# A helical minibinder against an Actinomycetes acylphosphatase

The starting design is an 88-residue minibinder that lays its second helix across an acylphosphatase from Actinomycetes. All structures and binding effects described here are computed, and none has been measured.

Target sequence: MPAPTARPPLVTSRVRALVSGDVQGVGYRWFVRGLAAELGLAGSATNLPDGRVEVVLEGPDDAVAAAVTALTGPGAPGAPRDVDQQTEAPRGDADFRTG

Starting design: SLEEEIAKLTLEEREEAILDFFRYAVFVAKLKLLERRKENGGLTDEEIIEELMKELRREIRSEFSLYGFSRDLADRYIARAREILRRV

A model of the two together, with the target as the first chain:
């Protein structure tokens, strides 16, 4: 049984995050695009009619987690206040889109 | 490729993307200006702004061209960015 237990295999995850706050019309989607590019993630950033930004991120589990943390971090434009996130099954996306 | 993805966009989508880019690029430049002021390194605001504008001009021209917009339009946005930084 004594297999090393500290390092599970690399895992692809996908997260859908709804970001609330002053996040539209402030460059937020471009910020997310740059964050995804830096971390090697696919997905999207889309302005919603209710004023939120929907962010989808897919890729290595640790990179997705880091990106979600950065969505309200000190480099984020505007005033993001809350992130409502949900895990989804990976889809195999290769690109990042804004909408 | 990025060029292939951009080719799929409508004009309206390209316009929205380029404005999103512009707003973020200016936001980053504002942060850099504020940081450079705190360093108090002997440069005036205008000197700091001119240094930031060298990189920002290149970025704006490159991105506008990539999204299919004219150099004349990019130059108008470059001038706007400079005016925004002067008011920070």
């Amino acid at each position: 049984m004594p297999a090393p237990t500290a390092r599970p295999p690399l895992v692809t995850s996908r997260v859908r995050a709804l970001v609330s706050g002053d996040v539209q019309g402030v460059g937020y989607r471009w910020f997310v695009r740059g964050l995804a590019a830096e971390l090697g993630l696919a997905g999207s950033a889309t302005n919603l009619p209710d004023g939120r930004v929907e962010v989808v991120l897919e890729g290595p589990d640790d990179a997705v987690a880091a990106a979600v943390t950065a969505l309200t971090g000190p480099g984020a434009p505007g005033a993001p206040r809350d992130v409502d996130q949900q895990t989804e099954a990976p889809r195999g996306d290769a690109d990042f889109r804004t909408g | 490729s990025l060029e292939e993805e951009i080719a799929k966009l409508t004009l309206e989508e390209r316009e929205e993307a380029i404005l999103d880019f512009f707003r973020y690029a200016v936001f980053v430049a504002k942060l850099k200006l504020l940081e450079r002021r705190k360093e108090n390194g002997g440069l005036t605001d205008e000197e700091i702004i001119e240094e930031l504008m060298k990189e920002l001009r290149r970025e704006i021209r490159s991105e506008f061209s990539l999204y299919g917009f004219s150099r004349d339009l990019a130059d108008r946005y470059i001038a706007r960015a400079r005016e925004i930084l002067r008011r920070v």

Along binder helix 2, Glu16 and Asp20 form salt bridges with target Arg29, while binder Phe21 and Tyr24 lie against target Trp30. Binder Arg23 rests on the target loop at Gly25 and Val26, and binder Phe27 on another target loop at Ala76 and Pro77. From binder helix 3, Glu63 and Tyr67 also reach target Trp30. Helix 1 places binder Glu5 near target Asp95.

## The target helix and its neighbouring loop

The first round tries Asp20→Trp in the binder, and the prediction is that binding goes down. Binder Asp20 fits against target Gly27, Arg29 and Trp30, pairing with the arginine and hydrogen bonding to the tryptophan's backbone. The variant cannot be placed reliably on the target. A small carboxylate suits the exposed backbone NH groups near the start of a helix, and a bulky, neutral indole probably cannot take over that role.

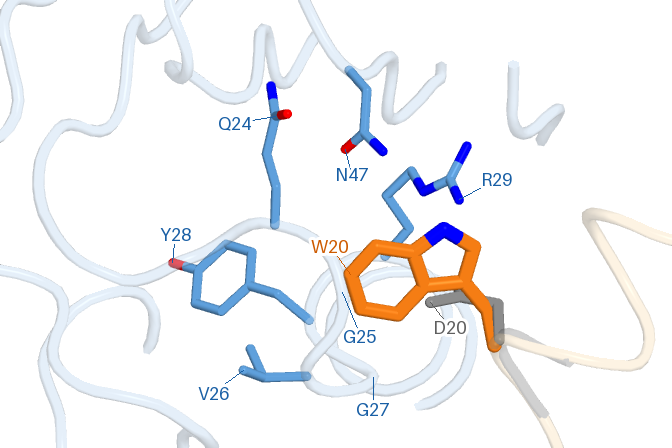
Asp20→Trp is overlaid on the earlier pose, with the old side chain gray, the new one orange, and target residues including Gly27, Tyr28 and Arg29 blue. Throughout, dashed lines are the polar contacts of just the one model drawn; a bond that most other predictions lack is treated as absent in the text.

As a result of Glu63→Asp in binder helix 3, predicted affinity decreases. The glutamate leans on target Trp30, whereas the aspartate variant has no dependable pose. Since the charge is unchanged, the likely cost is the missing methylene, which leaves less reach and less nonpolar surface for the indole.

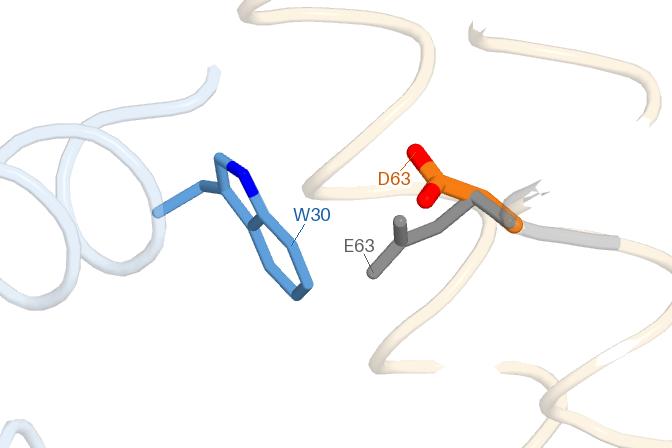
Glu63→Asp is laid onto the earlier pose beside target Trp30.

The binder's Phe27→Ile variant is expected to lose affinity for the target. The phenyl ring covers target Ala76 and Pro77, and with isoleucine the binding arrangement becomes uncertain. Hydrophobicity alone seems insufficient here, perhaps because a branched chain lacks a flat face to set against proline.

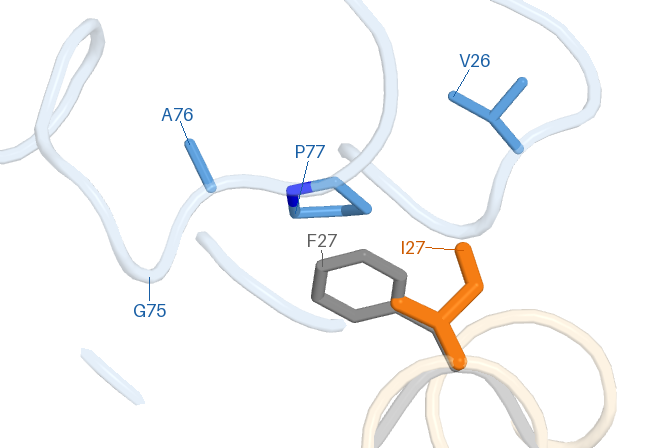
Phe27→Ile is overlaid on the earlier pose near target Gly75, Ala76 and Pro77.

Glu16→Arg in the binder weakens modelled binding. The replacement puts a positive charge where an acid pairs with target Arg29, and no trustworthy pose emerges. Repulsion in place of attraction is the natural inference.

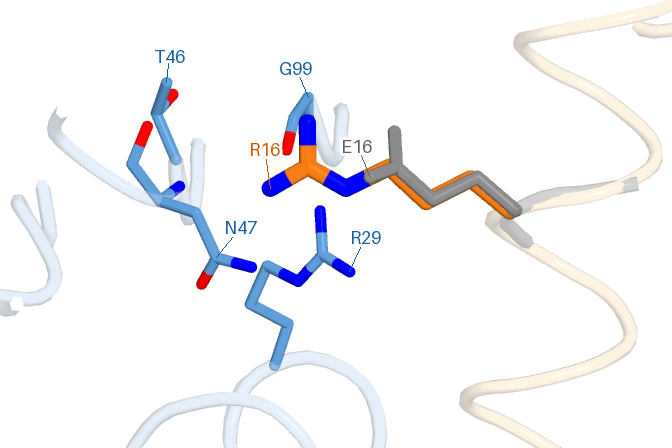
Glu16→Arg is superimposed on the earlier pose beside target Arg29, Thr46, Asn47 and Gly99.

For binder Phe27→Ala, the computed call is that binding is down. A methyl group offers little of the surface that the ring presents to target Ala76 and Pro77, which may be why the variant finds no clear placement.

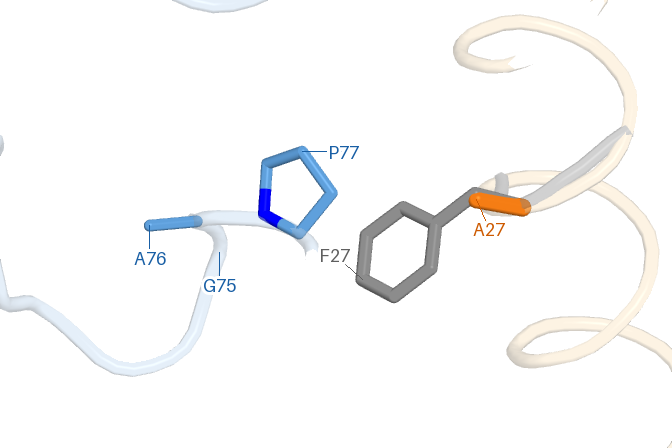
Phe27→Ala is laid onto the earlier pose against target Gly75, Ala76 and Pro77.

## Binder helix 1 at the rim

With Glu5→Leu in the binder, predicted affinity falls. Binder Glu5 sits near the like charge of target Asp95, so removing the acid might seem helpful. Yet the leucine variant has no well-defined pose, and the contacts do not explain the loss.

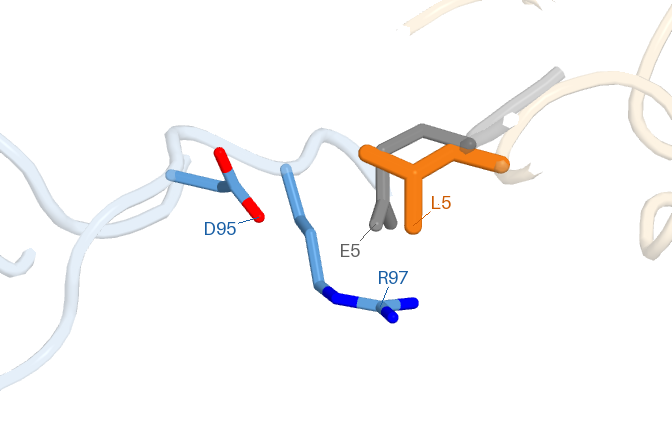
Glu5→Leu is overlaid on the earlier pose near target Asp95 and Arg97.

The binder's Leu2→Asp variant is predicted to lose affinity. The leucine only grazes target Arg33. An aspartate could in principle pair with that arginine, but no reliable pose supports this, and so light a contact hardly accounts for the result. The starting sequence is still the working design.

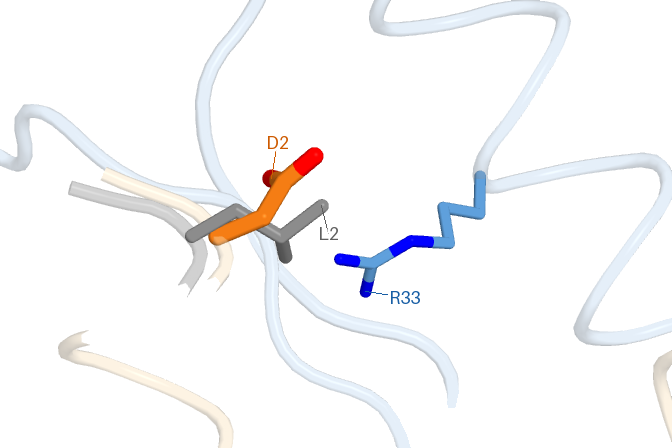
Leu2→Asp is superimposed on the earlier pose beside target Arg33.

## Target Arg29 and the C-terminal strand

Glu16→Asp in the binder greatly strengthens predicted binding. The aspartate keeps the salt bridge with target Arg29 but no longer lies against that residue as the glutamate does. Plausibly, the shorter acid holds its charge at a better distance and gives up less flexibility on binding. This variant becomes the working design.

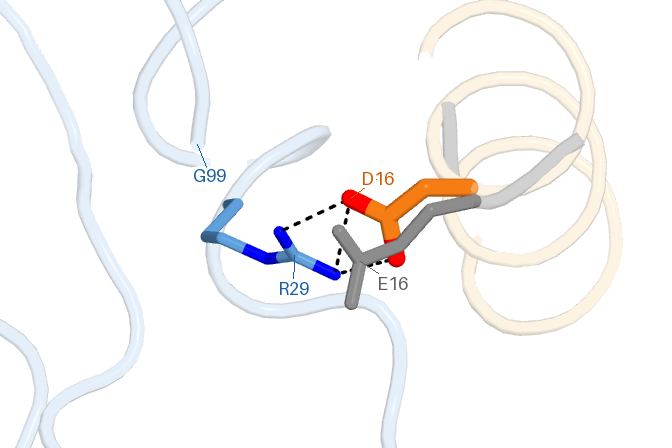
Glu16→Asp is shown with target Arg29 and Gly99.

The call for binder Asp16→Tyr is that predicted binding is far down. Tyrosine cannot supply the salt bridge to target Arg29, and the complex loses its well-defined arrangement. The missing negative charge is the likely cause, with bulk possibly adding to it.

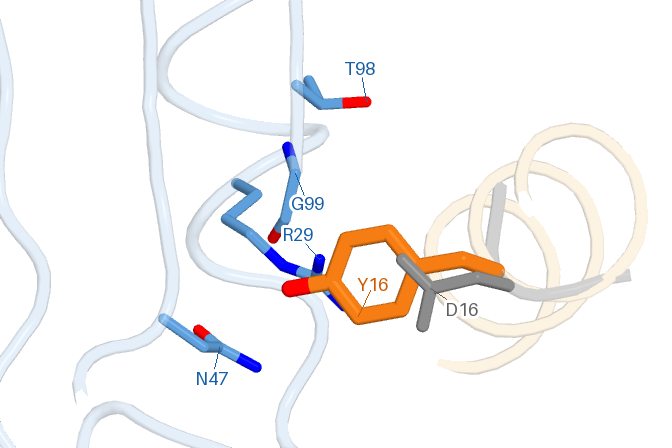
Asp16→Tyr is laid onto the earlier pose among target Arg29, Asn47, Thr98 and Gly99.

As a result of Glu5→Tyr in the binder, computed affinity decreases sharply. The tyrosine removes the like charge near target Asp95, rests on target Arg97 and hydrogen bonds to the backbone of target Thr98. Elsewhere, however, binder Phe27 loses touch with target Gly75. One reading is that the new rim contacts shift the binder at the expense of helix 2. The working design keeps Glu5.

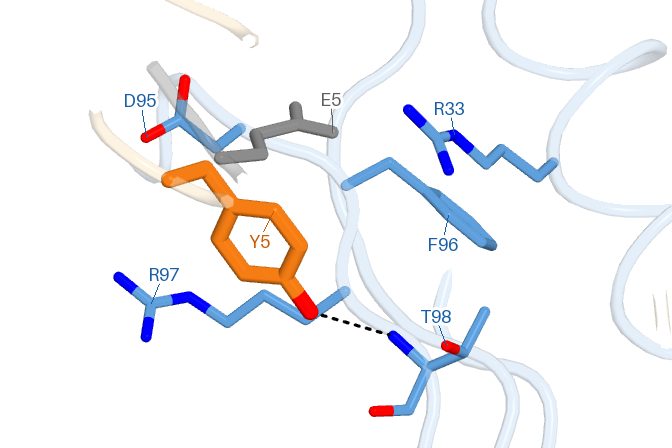
Glu5→Tyr is shown with target Arg33, Asp95, Arg97 and Thr98.

## The target loop from Pro74 to Pro77

The binder's Leu31→Arg variant is expected to gain affinity. The leucine, farther along helix 2, makes no consistent contact with the target, whereas the arginine hydrogen bonds to the backbone of target Pro74. Its length and donor groups appear to extend the interface to a carbonyl that leucine cannot use. Arg31 joins Asp16 in the working design.

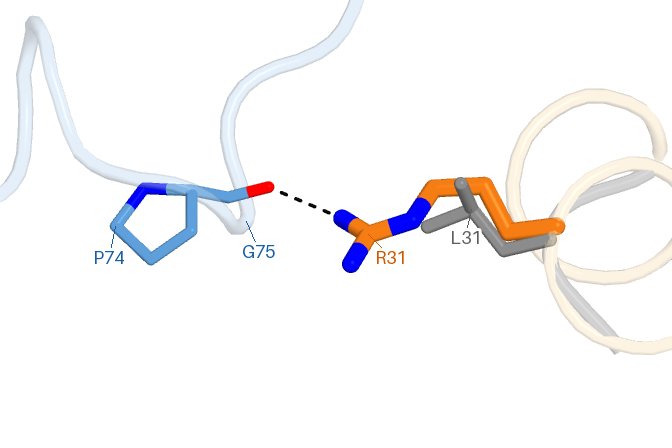
Leu31→Arg is shown beside target Pro74 and Gly75.

Tyr24→Ala in the binder severely weakens modelled binding. The tyrosine touches target Gly27, Trp30, Phe31 and Pro77, spanning the space between helix and loop. With alanine there is no convincing pose, probably because the centre of the interface is left hollow.

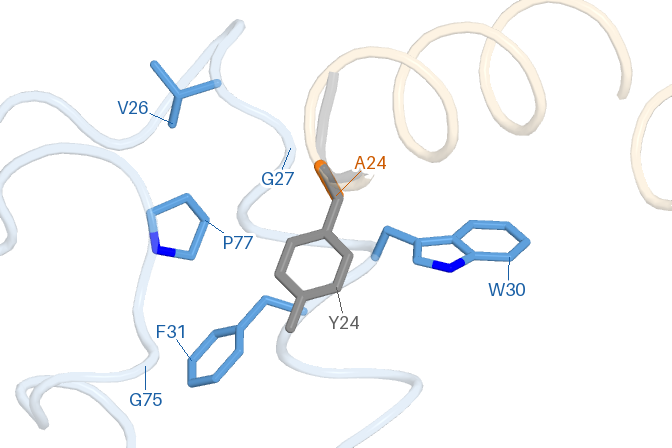
Tyr24→Ala is overlaid on the earlier pose among target Gly27, Trp30, Phe31 and Pro77.

For binder Phe27→His, the prediction is that binding is about flat. In the working design, the phenyl ring covers target Gly75, Ala76 and Pro77. Histidine keeps the proline contact and trades the rest for a hydrogen bond to the backbone of target Gly75. Together with the isoleucine and alanine rounds, this suggests that a flat ring is what matters. The working design retains Phe27.

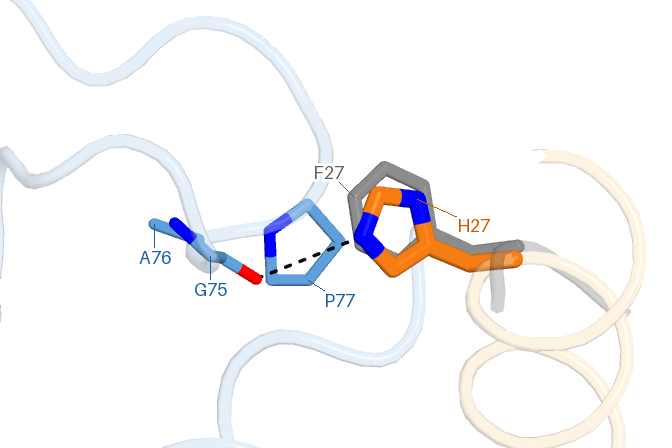
Phe27→His is shown against target Gly75, Ala76 and Pro77.

## Around target Arg29 and Trp30

With Asp16→Ala in the binder, predicted affinity drops steeply. The salt bridge to target Arg29 disappears, and alanine makes no lasting contact in its place. Because alanine adds no bulk, this round points to the charge itself as the requirement.

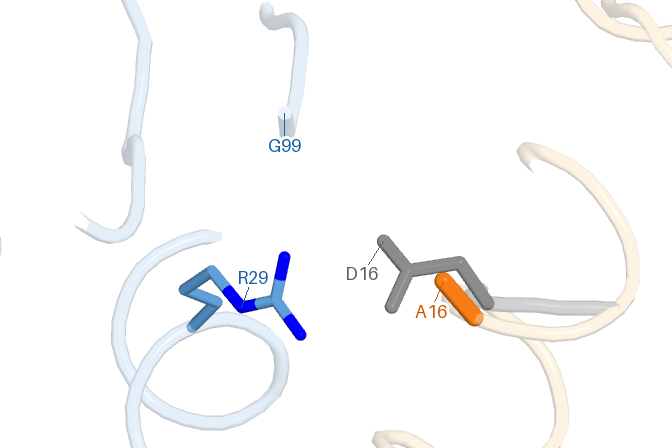
Asp16→Ala is shown with target Arg29 and Gly99.

The binder's Glu63→Ile variant is predicted to gain affinity. Both side chains lie against target Trp30, but isoleucine presumably offers the indole a better nonpolar surface, consistent with the poorer showing of aspartate. Meanwhile, binder Glu5 gains a salt bridge with target Arg33, and binder Tyr67 loses its hydrogen bond to that arginine, so the benefit may not be wholly local. Ile63 enters the working design.

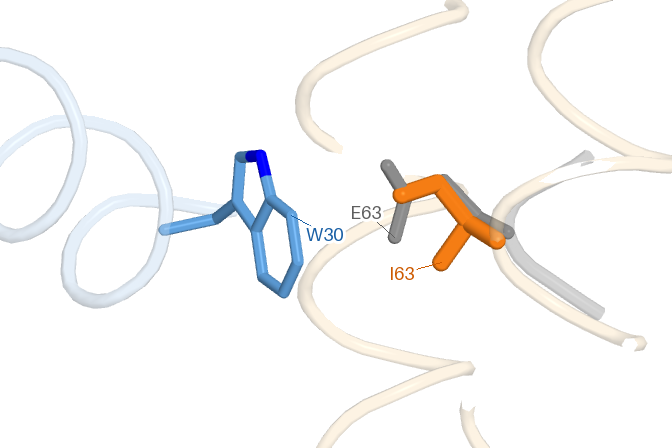
Glu63→Ile is shown beside target Trp30.

Tyr24→Met in the binder greatly weakens predicted binding. The tyrosine sits among target Gly27, Trp30, Phe31 and Pro77, while the methionine variant cannot be positioned with confidence. A flexible nonpolar chain, like the short one of alanine, seems unable to replace a broad, rigid ring. The working design keeps Tyr24.

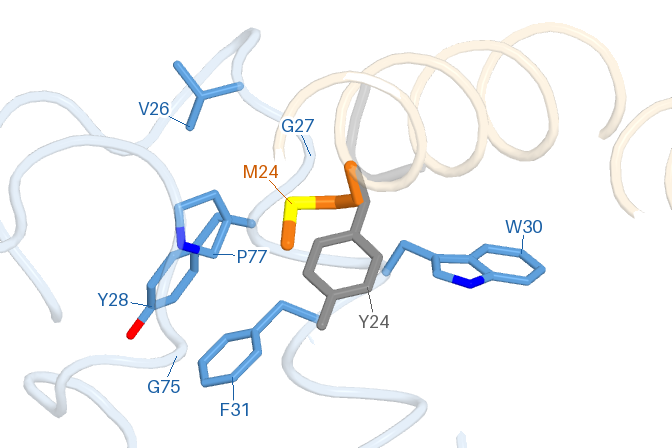
Tyr24→Met is laid onto the earlier pose among target Gly27, Trp30, Phe31 and Pro77.

## The whole interface

The best design overall carries Glu16→Asp/Leu31→Arg/Glu63→Ile. It is predicted to bind far better than the starting design, and its interface is modelled with confidence.

Final design: SLEEEIAKLTLEEREDAILDFFRYAVFVAKRKLLERRKENGGLTDEEIIEELMKELRREIRSIFSLYGFSRDLADRYIARAREILRRV

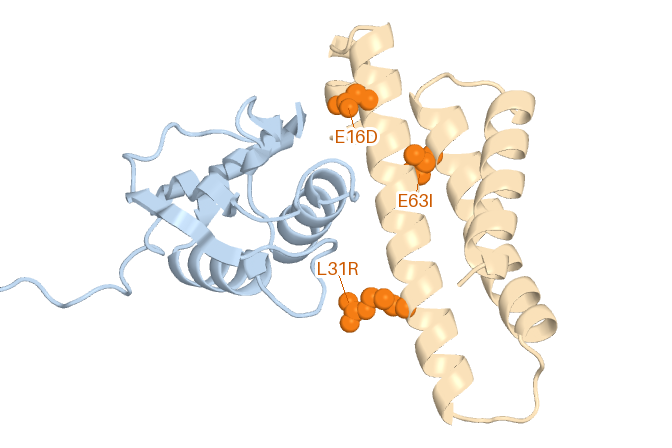
The final complex is shown with the target pale blue, the binder pale orange, and the side chains that differ from the start as orange spheres.

The predictions favor a binder that meets target Arg29 with short acids and surrounds target Trp30 with aromatic and nonpolar side chains. On the binder, this means aspartate at positions 16 and 20, tyrosine at 24 and isoleucine at 63. Binder Phe21 and Tyr67 also flank the tryptophan, though neither is varied here. Facing the target's Pro74 to Pro77 loop, the predictions favor a flat ring at binder position 27, either phenylalanine or histidine, and an arginine at 31 to reach the backbone.

They disfavor removing or reversing the charge at binder position 16, putting tryptophan at 20, shortening the acid at 63, and exchanging the rings at 24 or 27 for nonaromatic side chains. On binder helix 1, they favor keeping Leu2 and Glu5 over the replacements tried, even where a nearby target charge makes a change look attractive.